# Fitting a nanobody to an ArsR-type helix-turn-helix protein

The site on this target mixes greasy side chains, charged groups and stretches of polar backbone. A binder has to cover the first without stranding the others away from water or a bonding partner. The target is an HTH arsR-type domain-containing protein from an unclassified Bacteroidota organism, and the binder is a 124-residue nanobody. All structures and binding outcomes here come from computation rather than measurement.

Target sequence: MKIVFELTGVNKFQNGGLNGELNGELNKGQQKVFKEIILKPGINASLISKKLNIPFSTVDKHIRVLLKLSIIERRGSKKTGGYYAI

Starting nanobody: QVQLVESGGGLVQAGGSLRLSCAASERISLNYTVGWFRQAPGKEREFVAAISLAFGTTDYADSVKGRFTISRDNNKNTISLQMNSLKPEDTAVYYCAALRIRARPTDPDEVDHWGQGTQVTVSS

Folding the sequences together gives this model.
Amino acid sequence: MKIVFELTGVNKFQNGGLNGELNGELNKGQQKVFKEIILKPGINASLISKKLNIPFSTVDKHIRVLLKLSIIERRGSKKTGGYYAI
Amino acid sequence: QVQLVESGGGLVQAGGSLRLSCAASERISLNYTVGWFRQAPGKEREFVAAISLAFGTTDYADSVKGRFTISRDNNKNTISLQMNSLKPEDTAVYYCAALRIRARPTDPDEVDHWGQGTQVTVSS
């Protein structure tokens, strides 16, 4: 039921995908990335891209949104670090 | 610190309806699941319903499925519980609760923030 509302509600398609407004809700792509971080704390963007079959640049954009919302954080080194739900 | 305040409790006849609301003192992070627990006299606090703020997914105790509906109003930063077809066994103090999204939503020991509770009494 909630998935149907997101596909028909305020989260409208924008250039190149399922982008939505940042009105306190995540769009579908952002939700998928956030879910992977919740399921596997410390996961990096490369592995998320591989698991979801989504381009790395798209995953990176979603991660930047999640960081700006302060619901995830990066821990560890720039090379070997990963993302955690706050 | 987040404070949760319940409203909408009261006395209602069996078969009737009530709508509970939970307001937060500040915007609740998308890292939270928000829900409702209840405690009847002499019983342990039990899970009623929850909604994840990030995903909008809901979960319900078997005893309330089909009768209760949890929903979110982002404009007012409130979570509501619509309670229909109320029965005397629904009589309890109802508590709003906030838990981290990784916590088990049915476990009261995982709750980070409790409301003060609101009494619901269903007369036969």

Residues are numbered sequentially along each chain, without an antibody numbering scheme. Replacements are always in the nanobody, and each design is compared with the parent, the best design up to that point.

## T57->D

T57, in CDR2, has no steady contact with the target. The predicted affinity with T57->D is about equal to the parent's, so the parent stays. The pose shifts: D57 rests against target F13, while binder N31 loses its contact with target I71. The gain and loss may cancel.

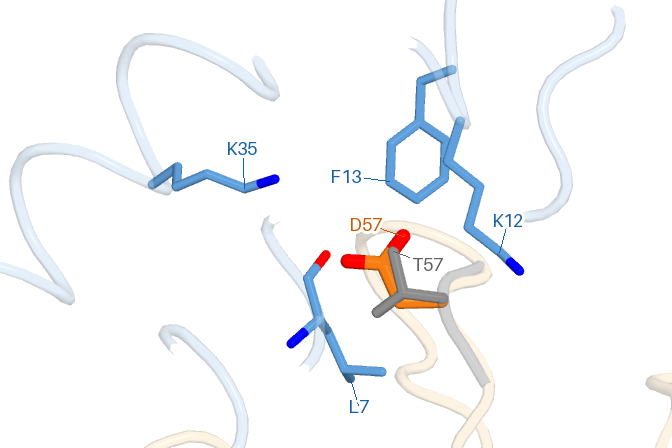
T57->D near target F13 and K35, with the old side chain gray, the new one orange and target residues blue. In every panel, a dashed line is a polar contact in that particular model; the description keeps to bonds found in a majority of the models.

## R102->K

R102, in CDR3, hydrogen-bonds to the backbone of target I38 and lies against target P41. Neither the parent nor the lysine variant is clearly the better predicted binder, and the parent is kept. In a different pose, K102 only grazes target A85, which suggests that the arginine's contacts are dispensable.

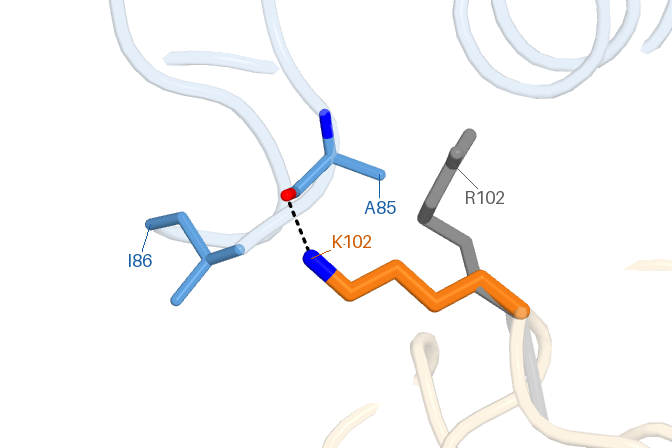
R102->K near target A85 and I86.

## N31->G, F55->S and G56->R

N31, in CDR1, touches target I71 and hydrogen-bonds to the backbone of I71 and I86. In CDR2, F55 lies against the target's helical Q31, F34, K35 and I38, while G56 has no steady partner. The prediction classes this combination as strongly affinity-reducing, and no reliable pose emerges. Removing both an amide and an aromatic ring probably costs two anchors, though the effects cannot be separated.

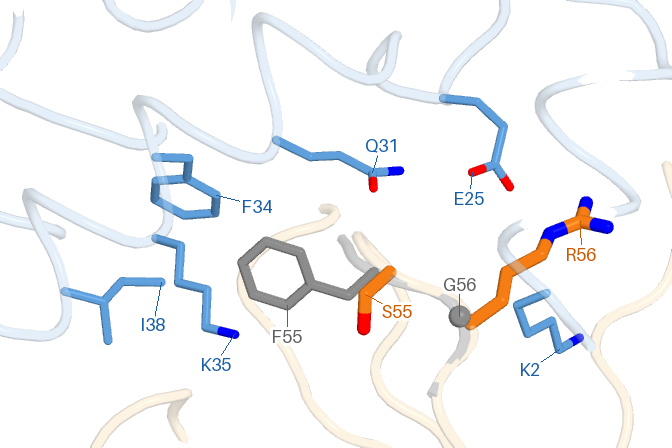
F55->S and G56->R, overlaid on the parent's pose near target Q31, F34, K35 and I38.

## S29->E, F55->N and R100->K

S29, in CDR1, brushes target I71, F55 covers the target helix, and R100, in CDR3, hydrogen-bonds to the backbone of target I86. The variant's predicted affinity trails the parent's by far, and its placement is uncertain. A small polar asparagine seems a poor substitute for a ring against F34 and I38, but the other replacements may contribute.

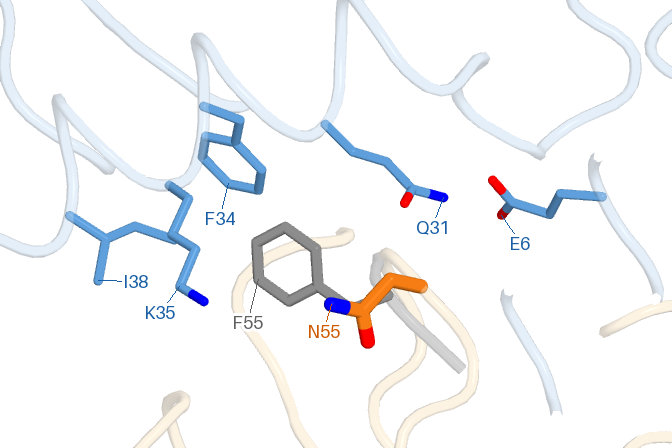
F55->N, overlaid on the parent's pose near target Q31, F34, K35 and I38.

## N31->Y

Here only N31 changes, the residue that bonds to the target backbone at I71 and I86. Of the two designs, the parent is predicted to bind far better, and the variant finds no convincing pose. Tyrosine is probably too bulky to sit where the compact amide does, and cannot reproduce its hydrogen bonds.

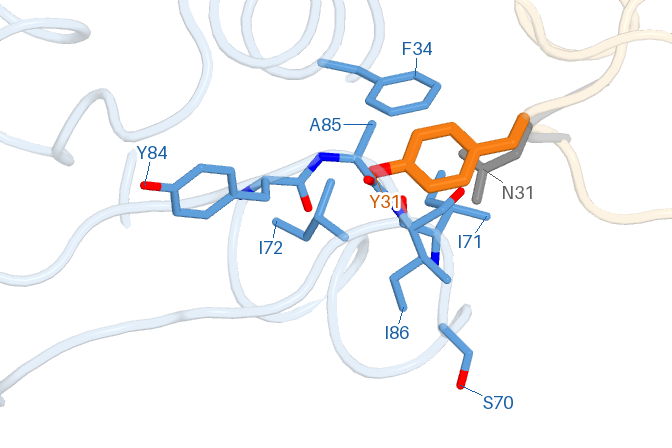
N31->Y, overlaid on the parent's pose near target F34, I71 and I86.

## L30->F, N31->Y and G56->E

L30, in CDR1, nestles against target L26 and I71, beside the backbone-binding N31; G56 makes no steady contact. This set is computed to be strongly affinity-reducing, with no dependable pose. Since N31->Y alone has that effect, we learn little about its companions.

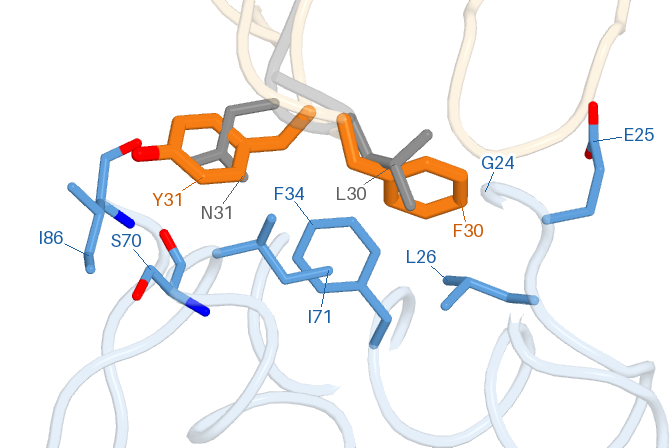
L30->F and N31->Y, overlaid on the parent's pose near target L26, I71 and I86.

## G56->D, I101->V and R102->Y

G56 is free of the target, I101 in CDR3 touches target I38, and R102 reaches target I38 and P41. The predicted affinity of this variant exceeds the parent's, so it becomes the parent and all three replacements carry forward.

The pose shifts. V101 touches target F34 as well as I38, Y102 lies on target A85 and I86, and D56 has no steady partner. Binder framework residue R72 loses its salt bridge to target E25. Broader nonpolar coverage plausibly outweighs that loss, although no single replacement can take the credit.

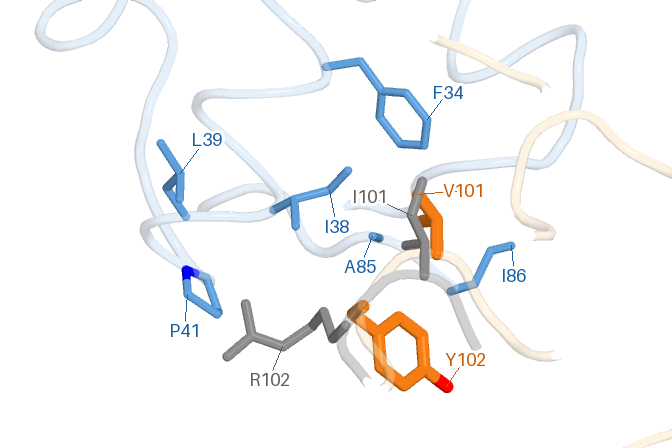
R102->Y and I101->V with target F34, I38, A85 and I86.

## L30->V and F55->V

In the new parent, L30 contacts target G24, E25, L26 and I71, and F55 still spans the helix from Q31 to I38. The parent is by far the better predicted binder, and the variant cannot be placed with confidence. Both positions remain hydrophobic, so the likely problem is shape: valine is shorter and branches close to the backbone.

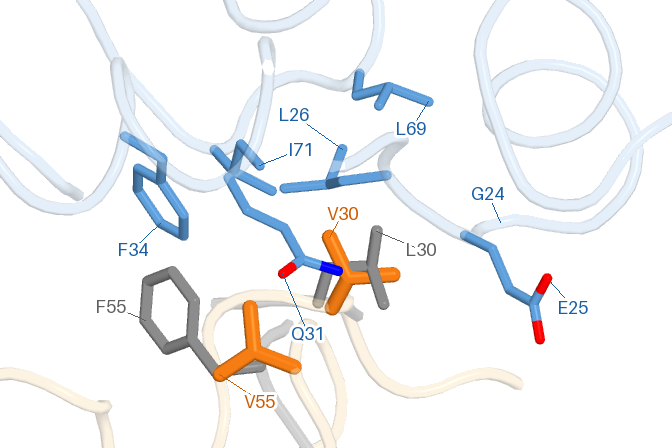
L30->V and F55->V, overlaid on the parent's pose near target L26, F34 and I71.

## N31->S and E110->L

N31 now touches target I71 and I86 and hydrogen-bonds to the I86 backbone; E110, in CDR3, has no steady contact. The pair is predicted to reduce affinity.

S31 keeps the hydrogen bond and the I71 contact but no longer fits snugly against I86, and L110 stays clear of the target. As the pose shifts, binder A23 meets target K2, but V101 loses target F34 and Y102 loses target I86. Serine may supply the bond without filling the space, though E110->L could also matter.

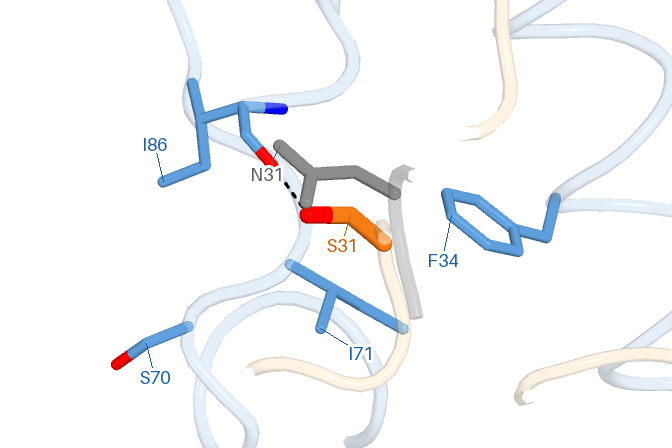
N31->S with target I71 and I86.

## A54->V

A54, in CDR2, sits against target F34, and its backbone hydrogen-bonds to target Q31. The affinity predicted with valine falls far below the parent's, and no trustworthy pose results. Alanine probably fills the available room, so two extra carbons would push the loop off the helix.

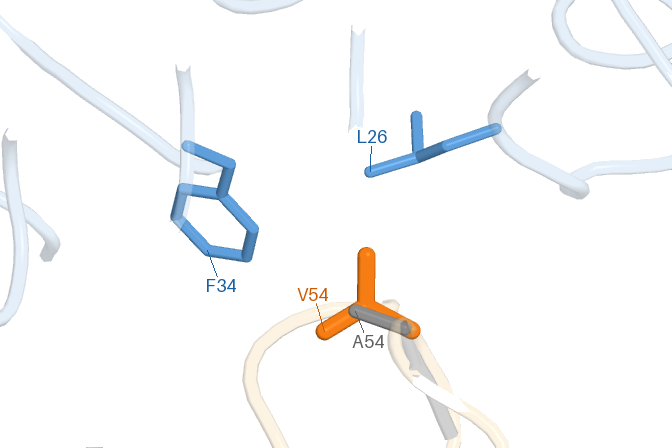
A54->V, overlaid on the parent's pose near target L26 and F34.

## R27->Y and L30->I

R27, in CDR1, has no steady partner, whereas L30 touches target G24 through L26 and I71. Between parent and variant, the parent is expected to bind better. In a different pose, I30 retains L26 and I71 but loses G24 and E25, and Y27 finds no steady contact. Leucine's branching may suit this surface better than its isomer's, though the replacement is not isolated.

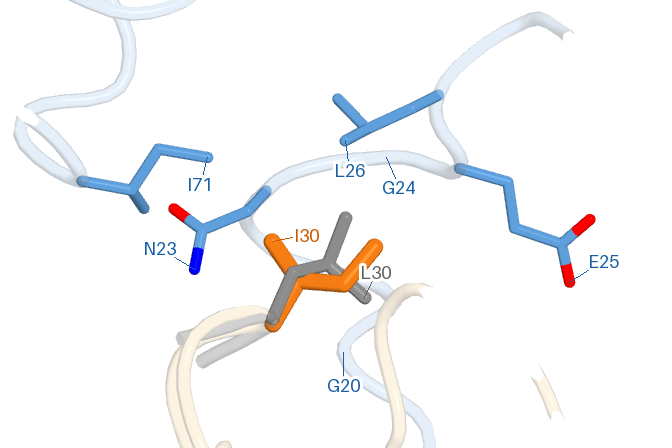
L30->I with target G24, E25, L26 and I71.

## L30->I, F55->L and Y102->D

These replacements reach every CDR: L30 at target L26 and I71, F55 on the target helix, and Y102 on target A85 and I86. They are classed as strongly affinity-reducing in the prediction, which yields no reliable pose. Losing two rings and putting a charge against nonpolar residues could each contribute.

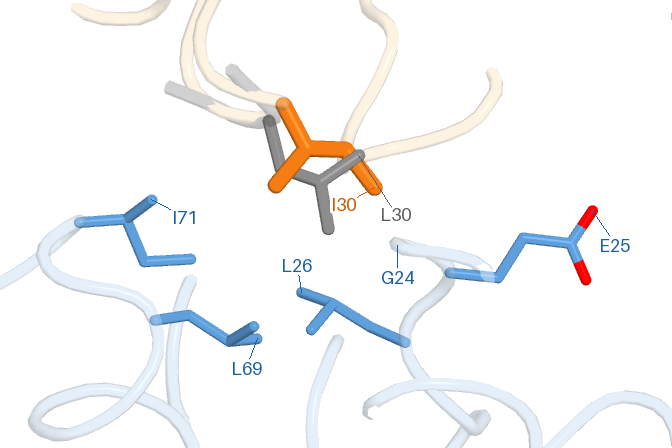
L30->I, overlaid on the parent's pose near target L26 and I71.

## N31->T, F55->W and Y102->L

N31 bonds to the backbone of target I86, F55 lies across target F34 and I38, and Y102 covers target A85 and I86. The variant's computed affinity trails far behind the parent's, and its pose is uncertain. Each replacement keeps roughly the same polarity but changes shape, suggesting that fit matters at one or more of these positions.

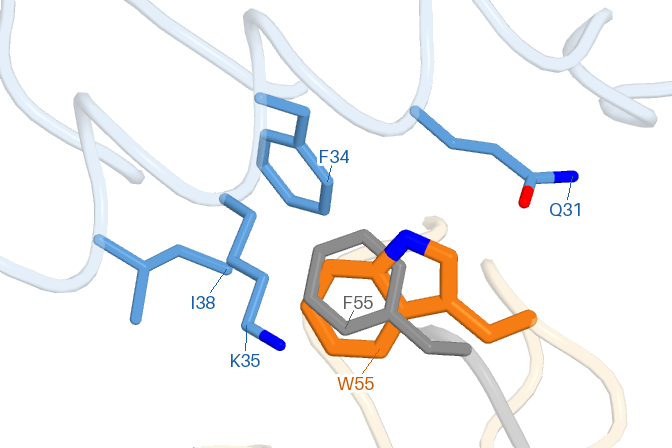
F55->W with target Q31, F34, K35 and I38.

## L30->F

L30, against target G24, E25, L26 and I71, now changes alone. The parent is the better predicted binder by a wide margin. Yet F30 keeps those neighbors and adds target F5 and L69 in a shifted pose. The contacts do not explain the loss; perhaps accommodating the ring strains the fit elsewhere.

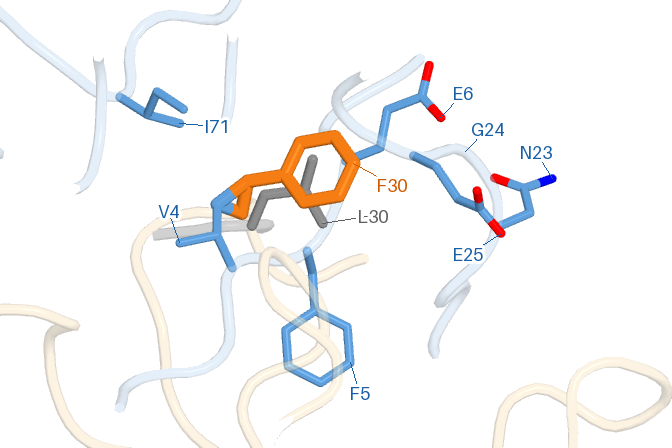
L30->F with target F5, G24, E25 and I71.

## S29->R and T57->D

S29 only skims target I71, and T57 has no steady contact. The pair is predicted to enhance affinity, and both replacements pass into the new parent.

The pose shifts, R29 lightly touches target L69, S70 and I71, and D57 forms a salt bridge with target K35. That charge pairing is a plausible source of the gain. However, T57->D alone was about neutral in the starting design and formed no such bridge, so its value may depend on R29 or the earlier replacements.

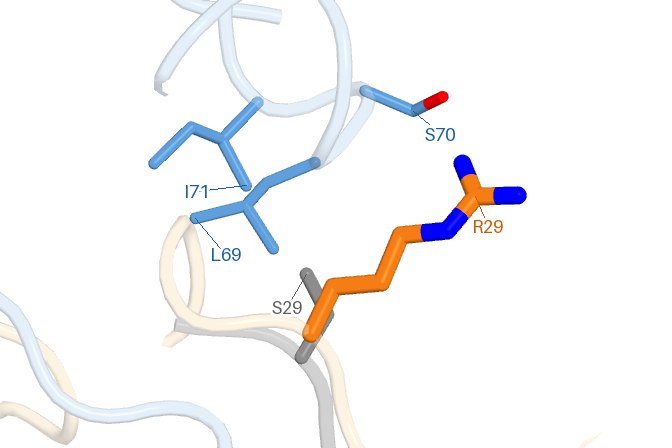
S29->R with target L69, S70 and I71.

## L53->V

L53, in CDR2, makes no steady contact with the target. The predicted affinity with L53->V exceeds the parent's, and the replacement is kept. V53 has no steady contact either. Elsewhere, R29 gains a hydrogen bond to the backbone of target S70, while L30 loses target E25 and A54 loses its bond to target Q31. The effect is presumably indirect, perhaps through how CDR2 settles, and these contacts do not clearly account for it.

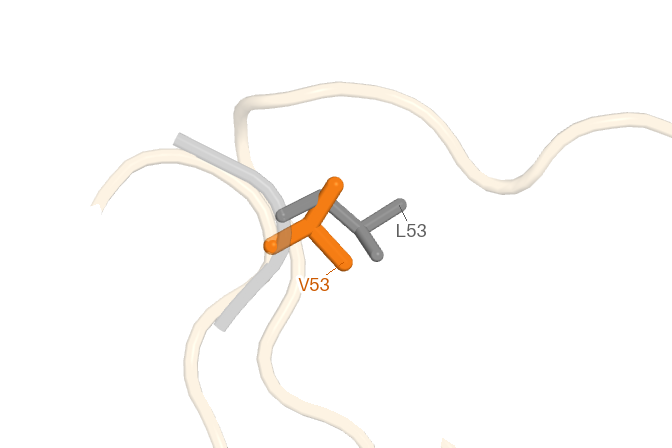
L53->V, with no target residue close enough to be drawn.

## The resulting nanobody

The best design overall carries S29->R, L53->V, G56->D, T57->D, I101->V and R102->Y. It is predicted to bind far better than the starting nanobody, with a confidently modelled interface.

Final sequence: QVQLVESGGGLVQAGGSLRLSCAASERIRLNYTVGWFRQAPGKEREFVAAISVAFDDTDYADSVKGRFTISRDNNKNTISLQMNSLKPEDTAVYYCAALRVYARPTDPDEVDHWGQGTQVTVSS

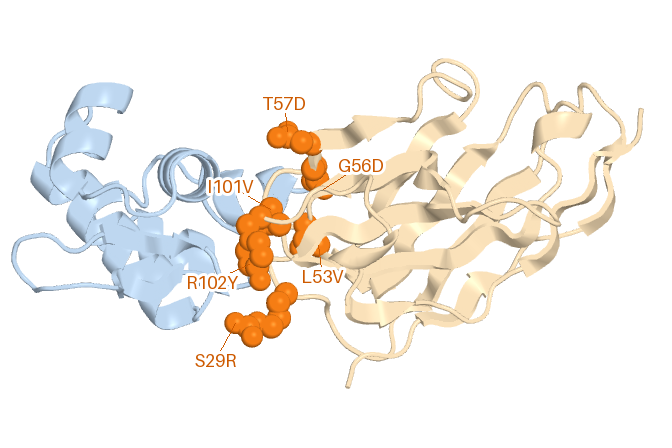
The whole final complex, with the target pale blue, the binder pale orange and side chains that differ from the start as orange spheres.

## What this target wants from a binder

The predictions favor close-fitting nonpolar contacts bordered by hydrogen bonds to the target backbone. In CDR1, they favor leucine at 30 against target L26 and I71, and a compact asparagine at 31 bonding to target I86. Arginine at 29 can reach the backbone of target L69 and S70.

In CDR2, they favor a small alanine at 54 against target F34 and phenylalanine at 55 across the helix, although F55 is only ever replaced alongside other residues. Aspartate at 57 can pair with target K35, and valine is preferred to leucine at 53, away from the contact surface. In CDR3, V101 covers target I38, R100 touches target I86, and Y102 covers target A85 and I86, with the evidence for these residues coming from combined replacements.

The clearest things to avoid are bulkier side chains at 30, 31 and 54, where single replacements each sharply lower predicted affinity. Designs that shrink or reshape 30, 31 or 55 also fare worse, so matching a residue's general chemistry appears insufficient without matching its shape.